Residue replacements in an antibody Fv against UPF0145 protein C0V82_15700

The target is UPF0145 protein C0V82_15700, with the sequence: MILSTLENPAGYRVVRHVGLVQGSTVRSKHVGRDIMAGLKEIVGGELRGYTELLNEAREEATSRMRAAAEELGANAIISIRYGTANIGSGAAEVLAYGTAVEIVAEQAAS

The starting Fv, numbered sequentially along its heavy (H:) and light (L:) chains, is: VH: QVQLVQSGAEVKKPGASVKVSCKAFGYTFTDDFIHWVRQAPGQGLEWVGWILPSRGYTNYAQKFQGRVTMTRDTSISTAYMELSRLRSDDTAVYYCARVNKDILGADIWGQGTMVTVSS VL: DIQMTQSPSSVSASVGDRVTIACRASESIEDTLNWYQQRPGKAPQLLIYAVDLLHSGVPSRFSGSGSGTDFTLTINSLQPEDFATYYCQQRYSVPYTFGGGTKLEIK

Predicted starting complex, target first:
Amino acid sequence: MILSTLENPAGYRVVRHVGLVQGSTVRSKHVGRDIMAGLKEIVGGELRGYTELLNEAREEATSRMRAAAEELGANAIISIRYGTANIGSGAAEVLAYGTAVEIVAEQAAS
Amino acid sequence: QVQLVQSGAEVKKPGASVKVSCKAFGYTFTDDFIHWVRQAPGQGLEWVGWILPSRGYTNYAQKFQGRVTMTRDTSISTAYMELSRLRSDDTAVYYCARVNKDILGADIWGQGTMVTVSS
Amino acid sequence: DIQMTQSPSSVSASVGDRVTIACRASESIEDTLNWYQQRPGKAPQLLIYAVDLLHSGVPSRFSGSGSGTDFTLTINSLQPEDFATYYCQQRYSVPYTFGGGTKLEIK
């Protein structure tokens, strides 16, 4: 499946607009952080831990969005955007959304 | 070589079920959709449904909802179509086809499986 | 369901002729129209995808045009191997319906 933040991915023609798709994930900010925060902050390891957690959250949200598009029979998602929200003091949402479409390669496939 | 090989012809009585297999060769089975299309003798083409082998997602023509089940086994690169409660107007050649994800067209077809439903 | 109406249902033509086959959708299908050729006793073969893009190995004498609801397959300078049945198919909404077919016969 092709993923693009563009409305018109280069080398492709959009032939059908399927509809909005989205995927989200919610992660706890506290459990891993509280246990290891003091040690990792001294050496910067906690910052890497937060980076990895956020990367995993974005990847999961993107995977859920992709699955939704695939269920509709689409082969691409365009105009992709990401969002975040705090959910109380202990959690954050990561949201991915875009337009599921059908696209074809403009050059003859071989 | 890229090809789809289907199971052999079947003769069934009304009320029975049939399960047609479609084995893929020469390409990554999980990359593309498999569509099922049937053709009654002397008639045109009729779309039955699709399956996405990577995830097992399916979509069926409403006329077949409740009677058709499409499955796959990715370990042997094989798709299946099962049609239940057969009646005489289900007599047709059943094709599987790969719909190429980059052109959204059925560029590889199986040889077809004749299913005959008679008393 | 989207109905696909092909015309004519049959055409009798000679080698070297130009033939035009029409396909009309009951509602807009954007550019989700494919053309297939089926020779007697054989599975269909893809000719054209996305209205006007030729599939690999399809001769340039085949062309497609149209948009929305009205589409055309044109065969320039017919060859003996072109005598077959031609189907359009929409891929806009499930079920992905085919036209009724156009049988092209030798005159």

All structures and outcomes described here are computed predictions, and none has been measured in an experiment.

Trial 1 combines H:K101->N with L:T32->Y and is predicted to weaken binding greatly. In the starting design, H:K101 in CDR-H3 forms a backbone hydrogen bond to target N75, and L:T32 in CDR-L1 rests against target V15 and R16. The variant cannot be placed reliably on the target. A tyrosine may be too bulky for the threonine's site, but the two effects cannot be separated. The starting Fv remains the working design.

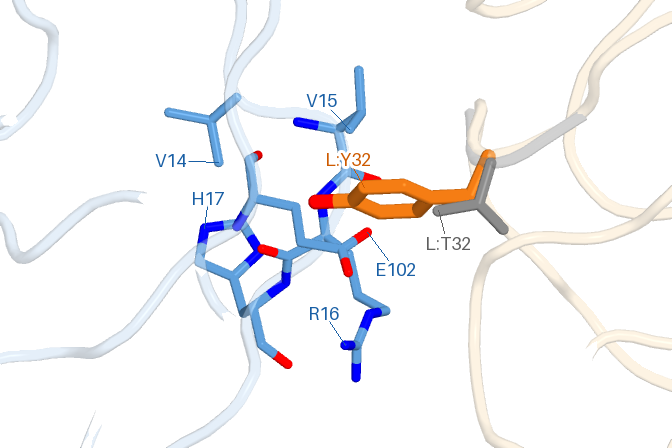
L:T32->Y is overlaid on the earlier pose near target V15, R16 and H17, with the old side chain gray, the new one orange and target residues blue. Here and below, any dashes link polar atoms that lie close in one sampled model; a bond that most other predictions lack is treated as absent in the text.

Trial 2, L:R91->N alone, is predicted to be strongly deleterious. This CDR-L3 arginine forms a salt bridge with target E102 and a backbone hydrogen bond to target R16, and without it no dependable binding mode emerges. Asparagine is short and uncharged, so loss of the salt bridge is the likely cause.

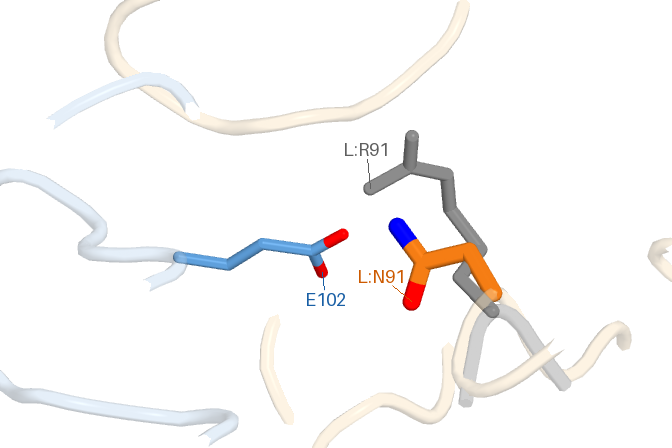
L:R91->N is shown with target E102.

In trial 3, the variant carrying H:F33->Q and L:R91->Q is expected to be a much weaker binder. The ring of H:F33 in CDR-H1 covers target G73, a loop residue whose lack of a side chain leaves its backbone accessible. Glutamine supplies neither that flat surface nor the charge that pairs with target E102. The new contacts are uncertain, and either loss could contribute.

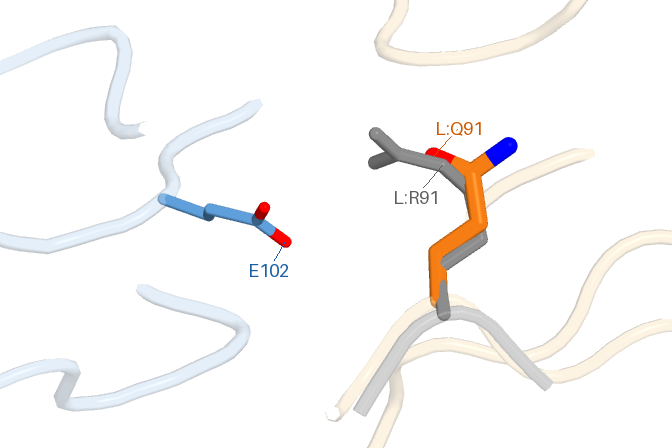
L:R91->Q is overlaid on the earlier pose beside target E102.

Trial 4 pairs L:L53->F with L:R91->Q, and binding is predicted to weaken sharply. L:L53 in CDR-L2 lies against target R13, but the complex is too poorly defined to show what phenylalanine does there. As in the preceding two trials, removal of the L:R91 charge may be enough to explain the result.

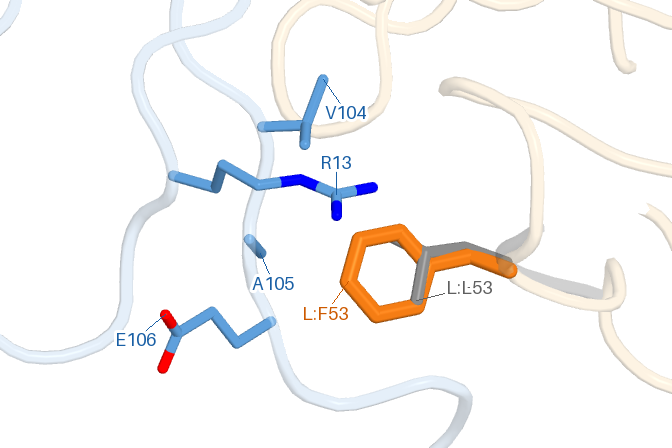
L:L53->F is shown with target R13, V104, A105 and E106.

The replacements in trial 5, H:L104->T and L:D52->M, are together predicted to be highly deleterious. H:L104 in CDR-H3 fits against target N75, E102 and V104, while L:D52 in CDR-L2 forms a salt bridge with target R13. Threonine offers less nonpolar surface, and methionine cannot form an ion pair. The variant has no trustworthy orientation, and neither replacement can be singled out.

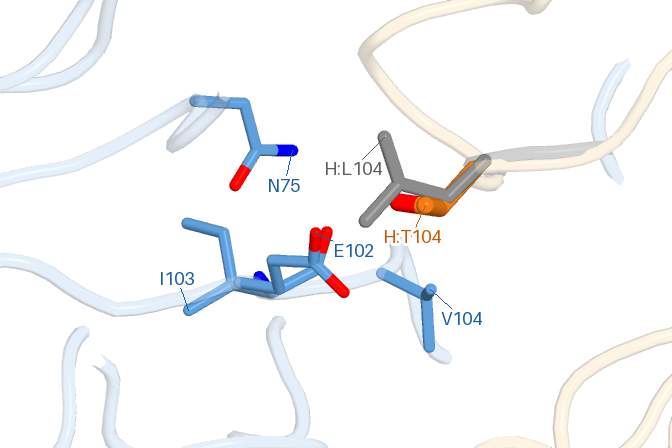
H:L104->T is overlaid on the earlier pose among target N75, E102, I103 and V104.

Trial 6 introduces L:Y49->F and L:Y92->D, giving what is expected to be a far weaker binder. The framework residue L:Y49 touches target V104, and L:Y92 in CDR-L3 lies along target R16 and makes a backbone hydrogen bond to it. Aspartate might seem a natural partner for that arginine, yet no convincing complex results. The old contacts do not reveal which replacement is responsible.

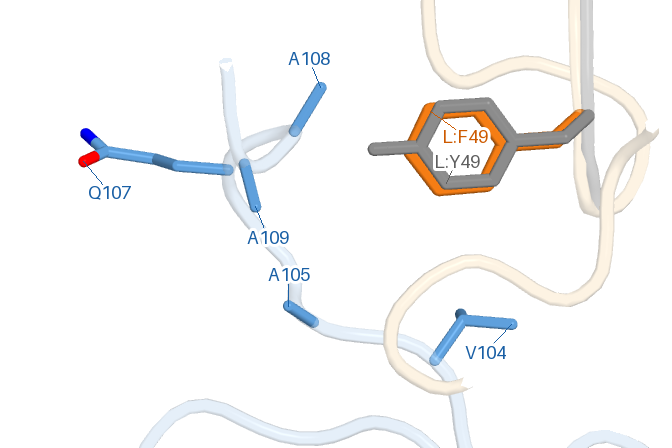
L:Y49->F is shown near target V104, A105 and Q107.

Trial 7, with H:Y57->F and L:Y92->N, is predicted to strengthen binding. In CDR-H2, H:F57 keeps the tyrosine's contacts with target E70 and E71 and adds one with A67 on the same helix. L:N92 preserves both the packing and the backbone hydrogen bond at target R16, so neither requires an aromatic ring. The less polar phenylalanine may suit the helix surface, although the gain belongs to the pair. Both replacements enter the working design.

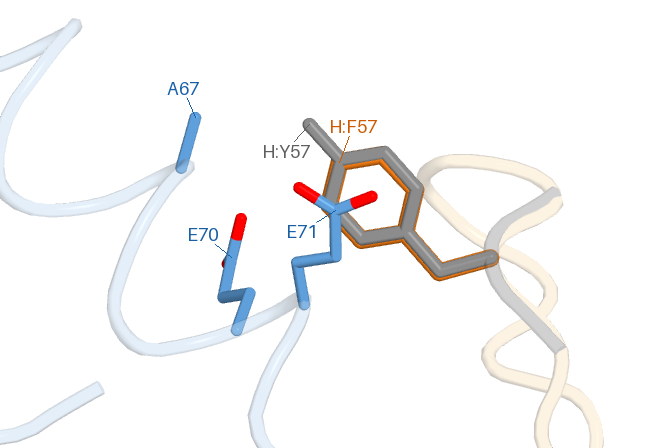
H:Y57->F is shown with target A67, E70 and E71.

In trial 8, the combination of H:F33->Y and L:L53->I is predicted to be neutral. H:Y33 still covers target G73 and adds a hydrogen bond to the backbone of target E70, while H:W50 gains contact with target E71. L:I53 meets target Q107 instead of R13, and L:Y49 loses a hydrogen bond that it makes to the target A105 backbone in the working design. These gains and losses may offset each other. Neither replacement is kept.

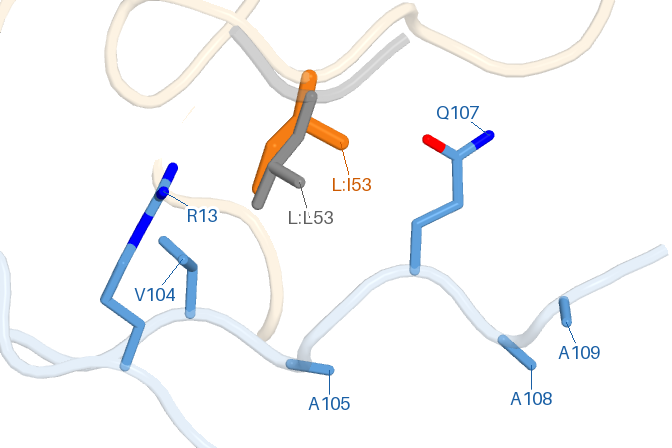
L:L53->I is shown near target R13, V104, A105 and Q107.

Trial 9 couples H:F33->Y with L:V51->I and is predicted to be beneficial. The tyrosine again keeps the ring over target G73 and hydrogen-bonds to the target E70 backbone. Position L:51 in CDR-L2 has no persistent target contact with either side chain. The added hydrogen bond is the most visible explanation, but it brings no net gain in trial 8, and an indirect contribution from L:I51 remains possible. The working design takes both replacements.

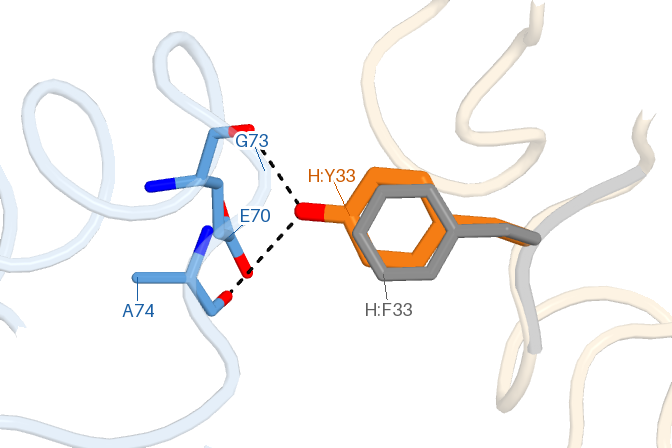
H:F33->Y is shown with target E70, G73 and A74.

With H:Y33->L and H:K101->Q, the trial 10 variant is expected to be a much weaker binder. Leucine lacks both the ring that covers target G73 and the hydroxyl that reaches target E70. The bond from H:K101 to target N75 uses the backbone and could in principle survive, but the variant's placement is too uncertain to tell. As in trial 1, the lysine's own contribution is unresolved.

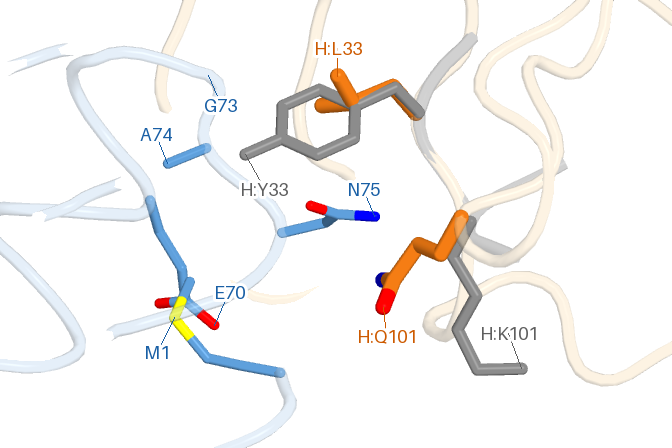
H:Y33->L and H:K101->Q are overlaid on the earlier pose near target E70, G73 and N75.

Trial 11 makes the single replacement H:R55->Y, which is predicted to weaken binding. The CDR-H2 arginine lies against target A67 and E70 and forms a salt bridge with the latter. Tyrosine retains both packing contacts but loses the ion pair. This suggests that positive charge matters here beyond simply covering the helix, and the arginine stays.

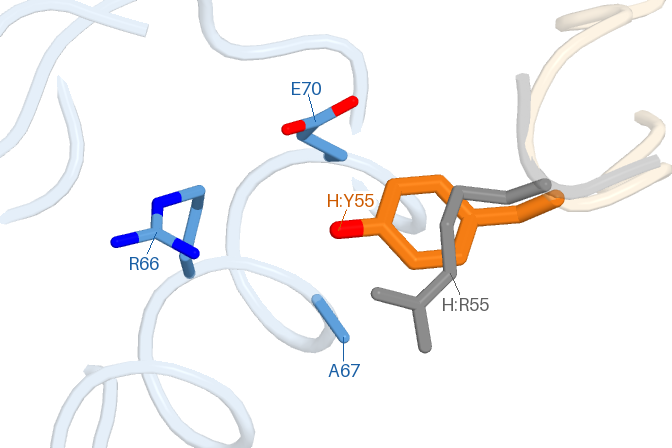
H:R55->Y is shown with target R66, A67 and E70.

In trial 12, L:Y49->V and L:L54->F are predicted to leave binding essentially unchanged. Valine gives up the tyrosine's contact with target V104 and its hydrogen bond to the target A105 backbone, and L:F54 loses the leucine's glancing contact with target A108. Contacts from H:W50 to target G73 and from L:A50 to target V104 also disappear, as does the backbone hydrogen bond between H:D102 and target A105. L:L53 now meets target V104, which may partly compensate. This edge of the interface appears tolerant, and the working design is unaltered.

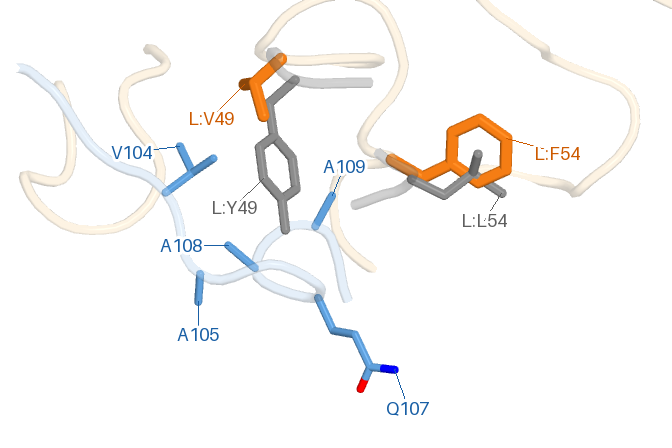
L:Y49->V and L:L54->F are shown near target V104, A105 and A108.

Trial 13 applies L:L53->E and L:N92->E, a pair predicted to be strongly deleterious. The original residues touch target R13 and R16, respectively, so glutamates would appear complementary, yet the variant finds no well-defined position. The contacts do not explain this. Trial 6 also places an acid at L:92 with a large predicted loss, although both trials include a second replacement.

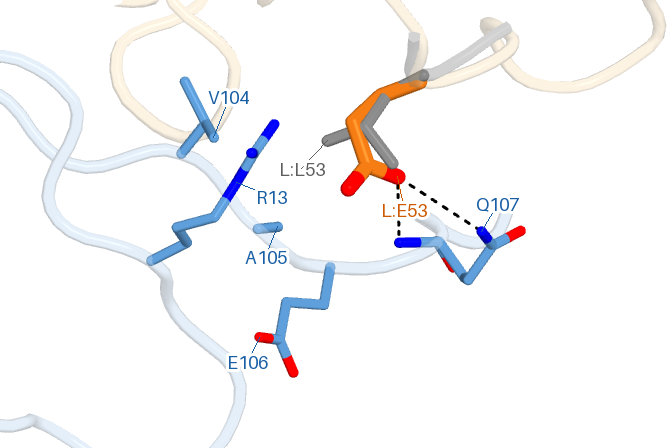
L:L53->E is shown near target R13, V104 and E106.

Trial 14 consists of L:N92->R, and the variant is expected to be a stronger binder. Arginine keeps the packing and backbone hydrogen bond at target R16, while bringing two positive charges close together. The hydrogen bonds from H:D102 and L:Y49 to target A105 are lost, so the contacts offer no clear reason for the gain. Arginine side chains can stack despite their charge, which is one possibility. L:R92 joins the working design.

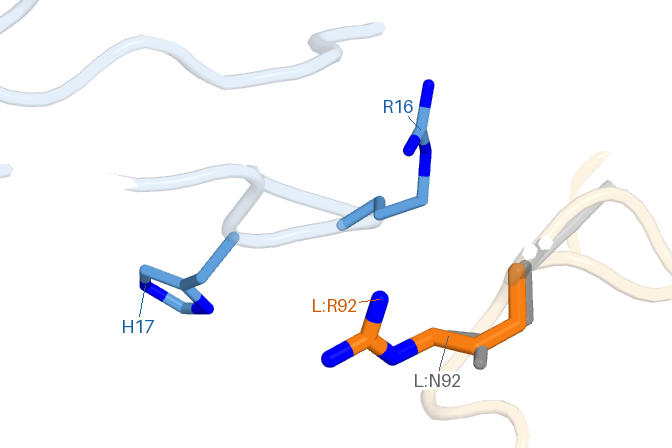
L:N92->R is shown with target R16 and H17.

In trial 15, H:Y33->F and L:R92->N restore two earlier residues and are predicted to weaken binding. The hydrogen bond to the target E70 backbone disappears, along with the close approach of like charges at target R16. H:F57 regains target A67, L:T32 regains target V15, and H:D102 again bonds to target A105, but these contacts apparently do not compensate. The result agrees with trials 9 and 14, without isolating the tyrosine hydroxyl. The working design keeps H:Y33 and L:R92.

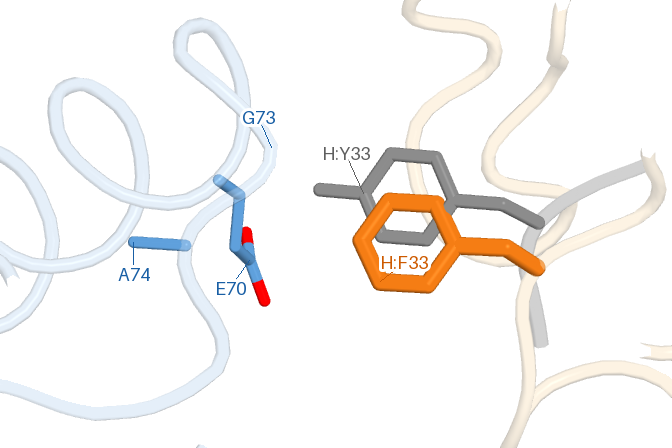
H:Y33->F is shown with target E70, G73 and A74.

Trial 16 joins H:Y33->I to L:R91->P and is predicted to weaken binding severely. Isoleucine removes the ring and hydroxyl that engage target G73 and E70. Proline removes the charge paired with target E102 and may also distort the CDR-L3 backbone that bonds to target R16. No reliable structure of the complex is available to distinguish these effects.

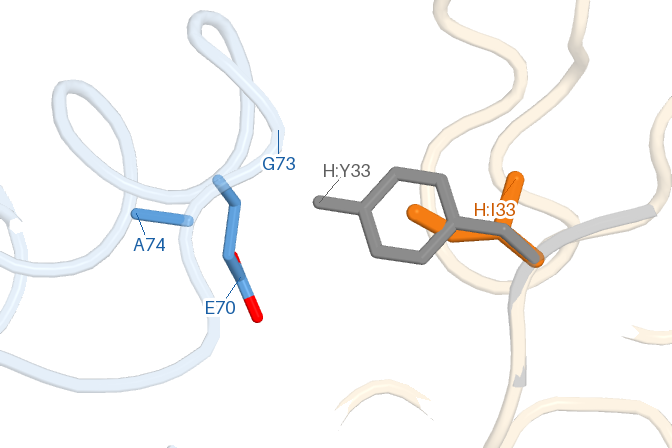
H:Y33->I is overlaid on the earlier pose beside target E70, G73 and A74.

Trial 17, comprising H:W50->L and L:Y49->W, is predicted to be highly deleterious. H:W50 in CDR-H2 spans target E71 and G73, whereas leucine makes no lasting contact. L:W49 touches target V104 as the tyrosine does. Elsewhere, H:R55 and H:F57 lose their packing against target E70, and H:L104 loses target N75. New contacts do not make up the difference: a salt bridge from H:K101 to target E70, packing of L:L53 against target V104, and a hydrogen bond from L:R92 to the target H17 backbone. The large H:W50 ring may help seat the heavy chain, though it is not tested alone. Neither replacement is kept.

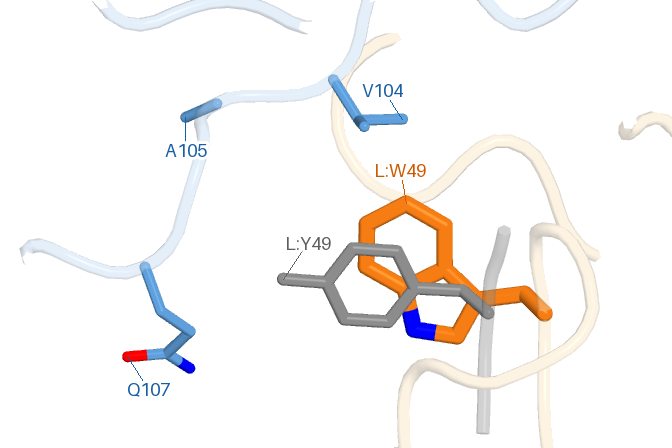
L:Y49->W is shown with target V104, A105 and Q107.

The best design overall is the working design from trial 14, which carries H:F33->Y, H:Y57->F, L:V51->I and L:Y92->R relative to the start. It is expected to be a much stronger binder than the starting Fv, and its interface is modelled with moderate confidence. Its sequence is: VH: QVQLVQSGAEVKKPGASVKVSCKAFGYTFTDDYIHWVRQAPGQGLEWVGWILPSRGFTNYAQKFQGRVTMTRDTSISTAYMELSRLRSDDTAVYYCARVNKDILGADIWGQGTMVTVSS VL: DIQMTQSPSSVSASVGDRVTIACRASESIEDTLNWYQQRPGKAPQLLIYAIDLLHSGVPSRFSGSGSGTDFTLTINSLQPEDFATYYCQQRRSVPYTFGGGTKLEIK

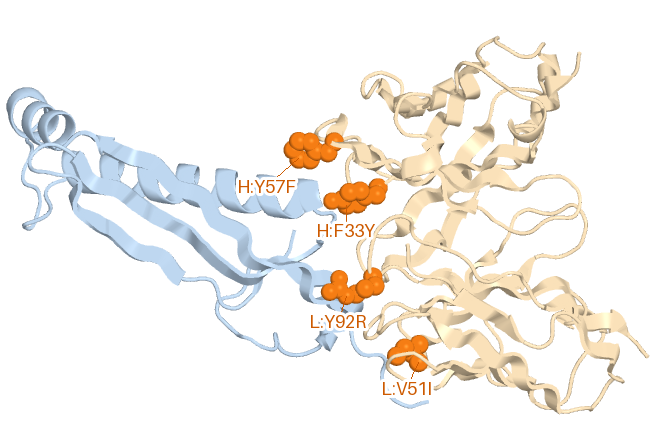
The final complex shows the target in pale blue and the binder in pale orange, with side chains that differ from the start as orange spheres.

Against this target, the predictions favor arginines opposite two glutamates: L:R91 at target E102 above all, and H:R55 at target E70. Single replacements support both, and another favors arginine over asparagine at L:92, beside target R16. Evidence from paired replacements favors aromatic side chains over the target helix and G73 loop, with tyrosine at H:33, tryptophan at H:50 and phenylalanine at H:57. It also supports, less directly, keeping a hydrophobic H:L104 against target V104, an acidic L:D52 opposite target R13, a compact L:T32 and the lysine at H:101.

The predictions argue against removing the salt bridges, replacing the rings at H:33 or H:50 with non-aromatic side chains, or putting an acid at L:92 merely because target R16 is nearby. They allow more freedom around L:49 and L:54, and the hydrogen bonds to target A105 appear dispensable.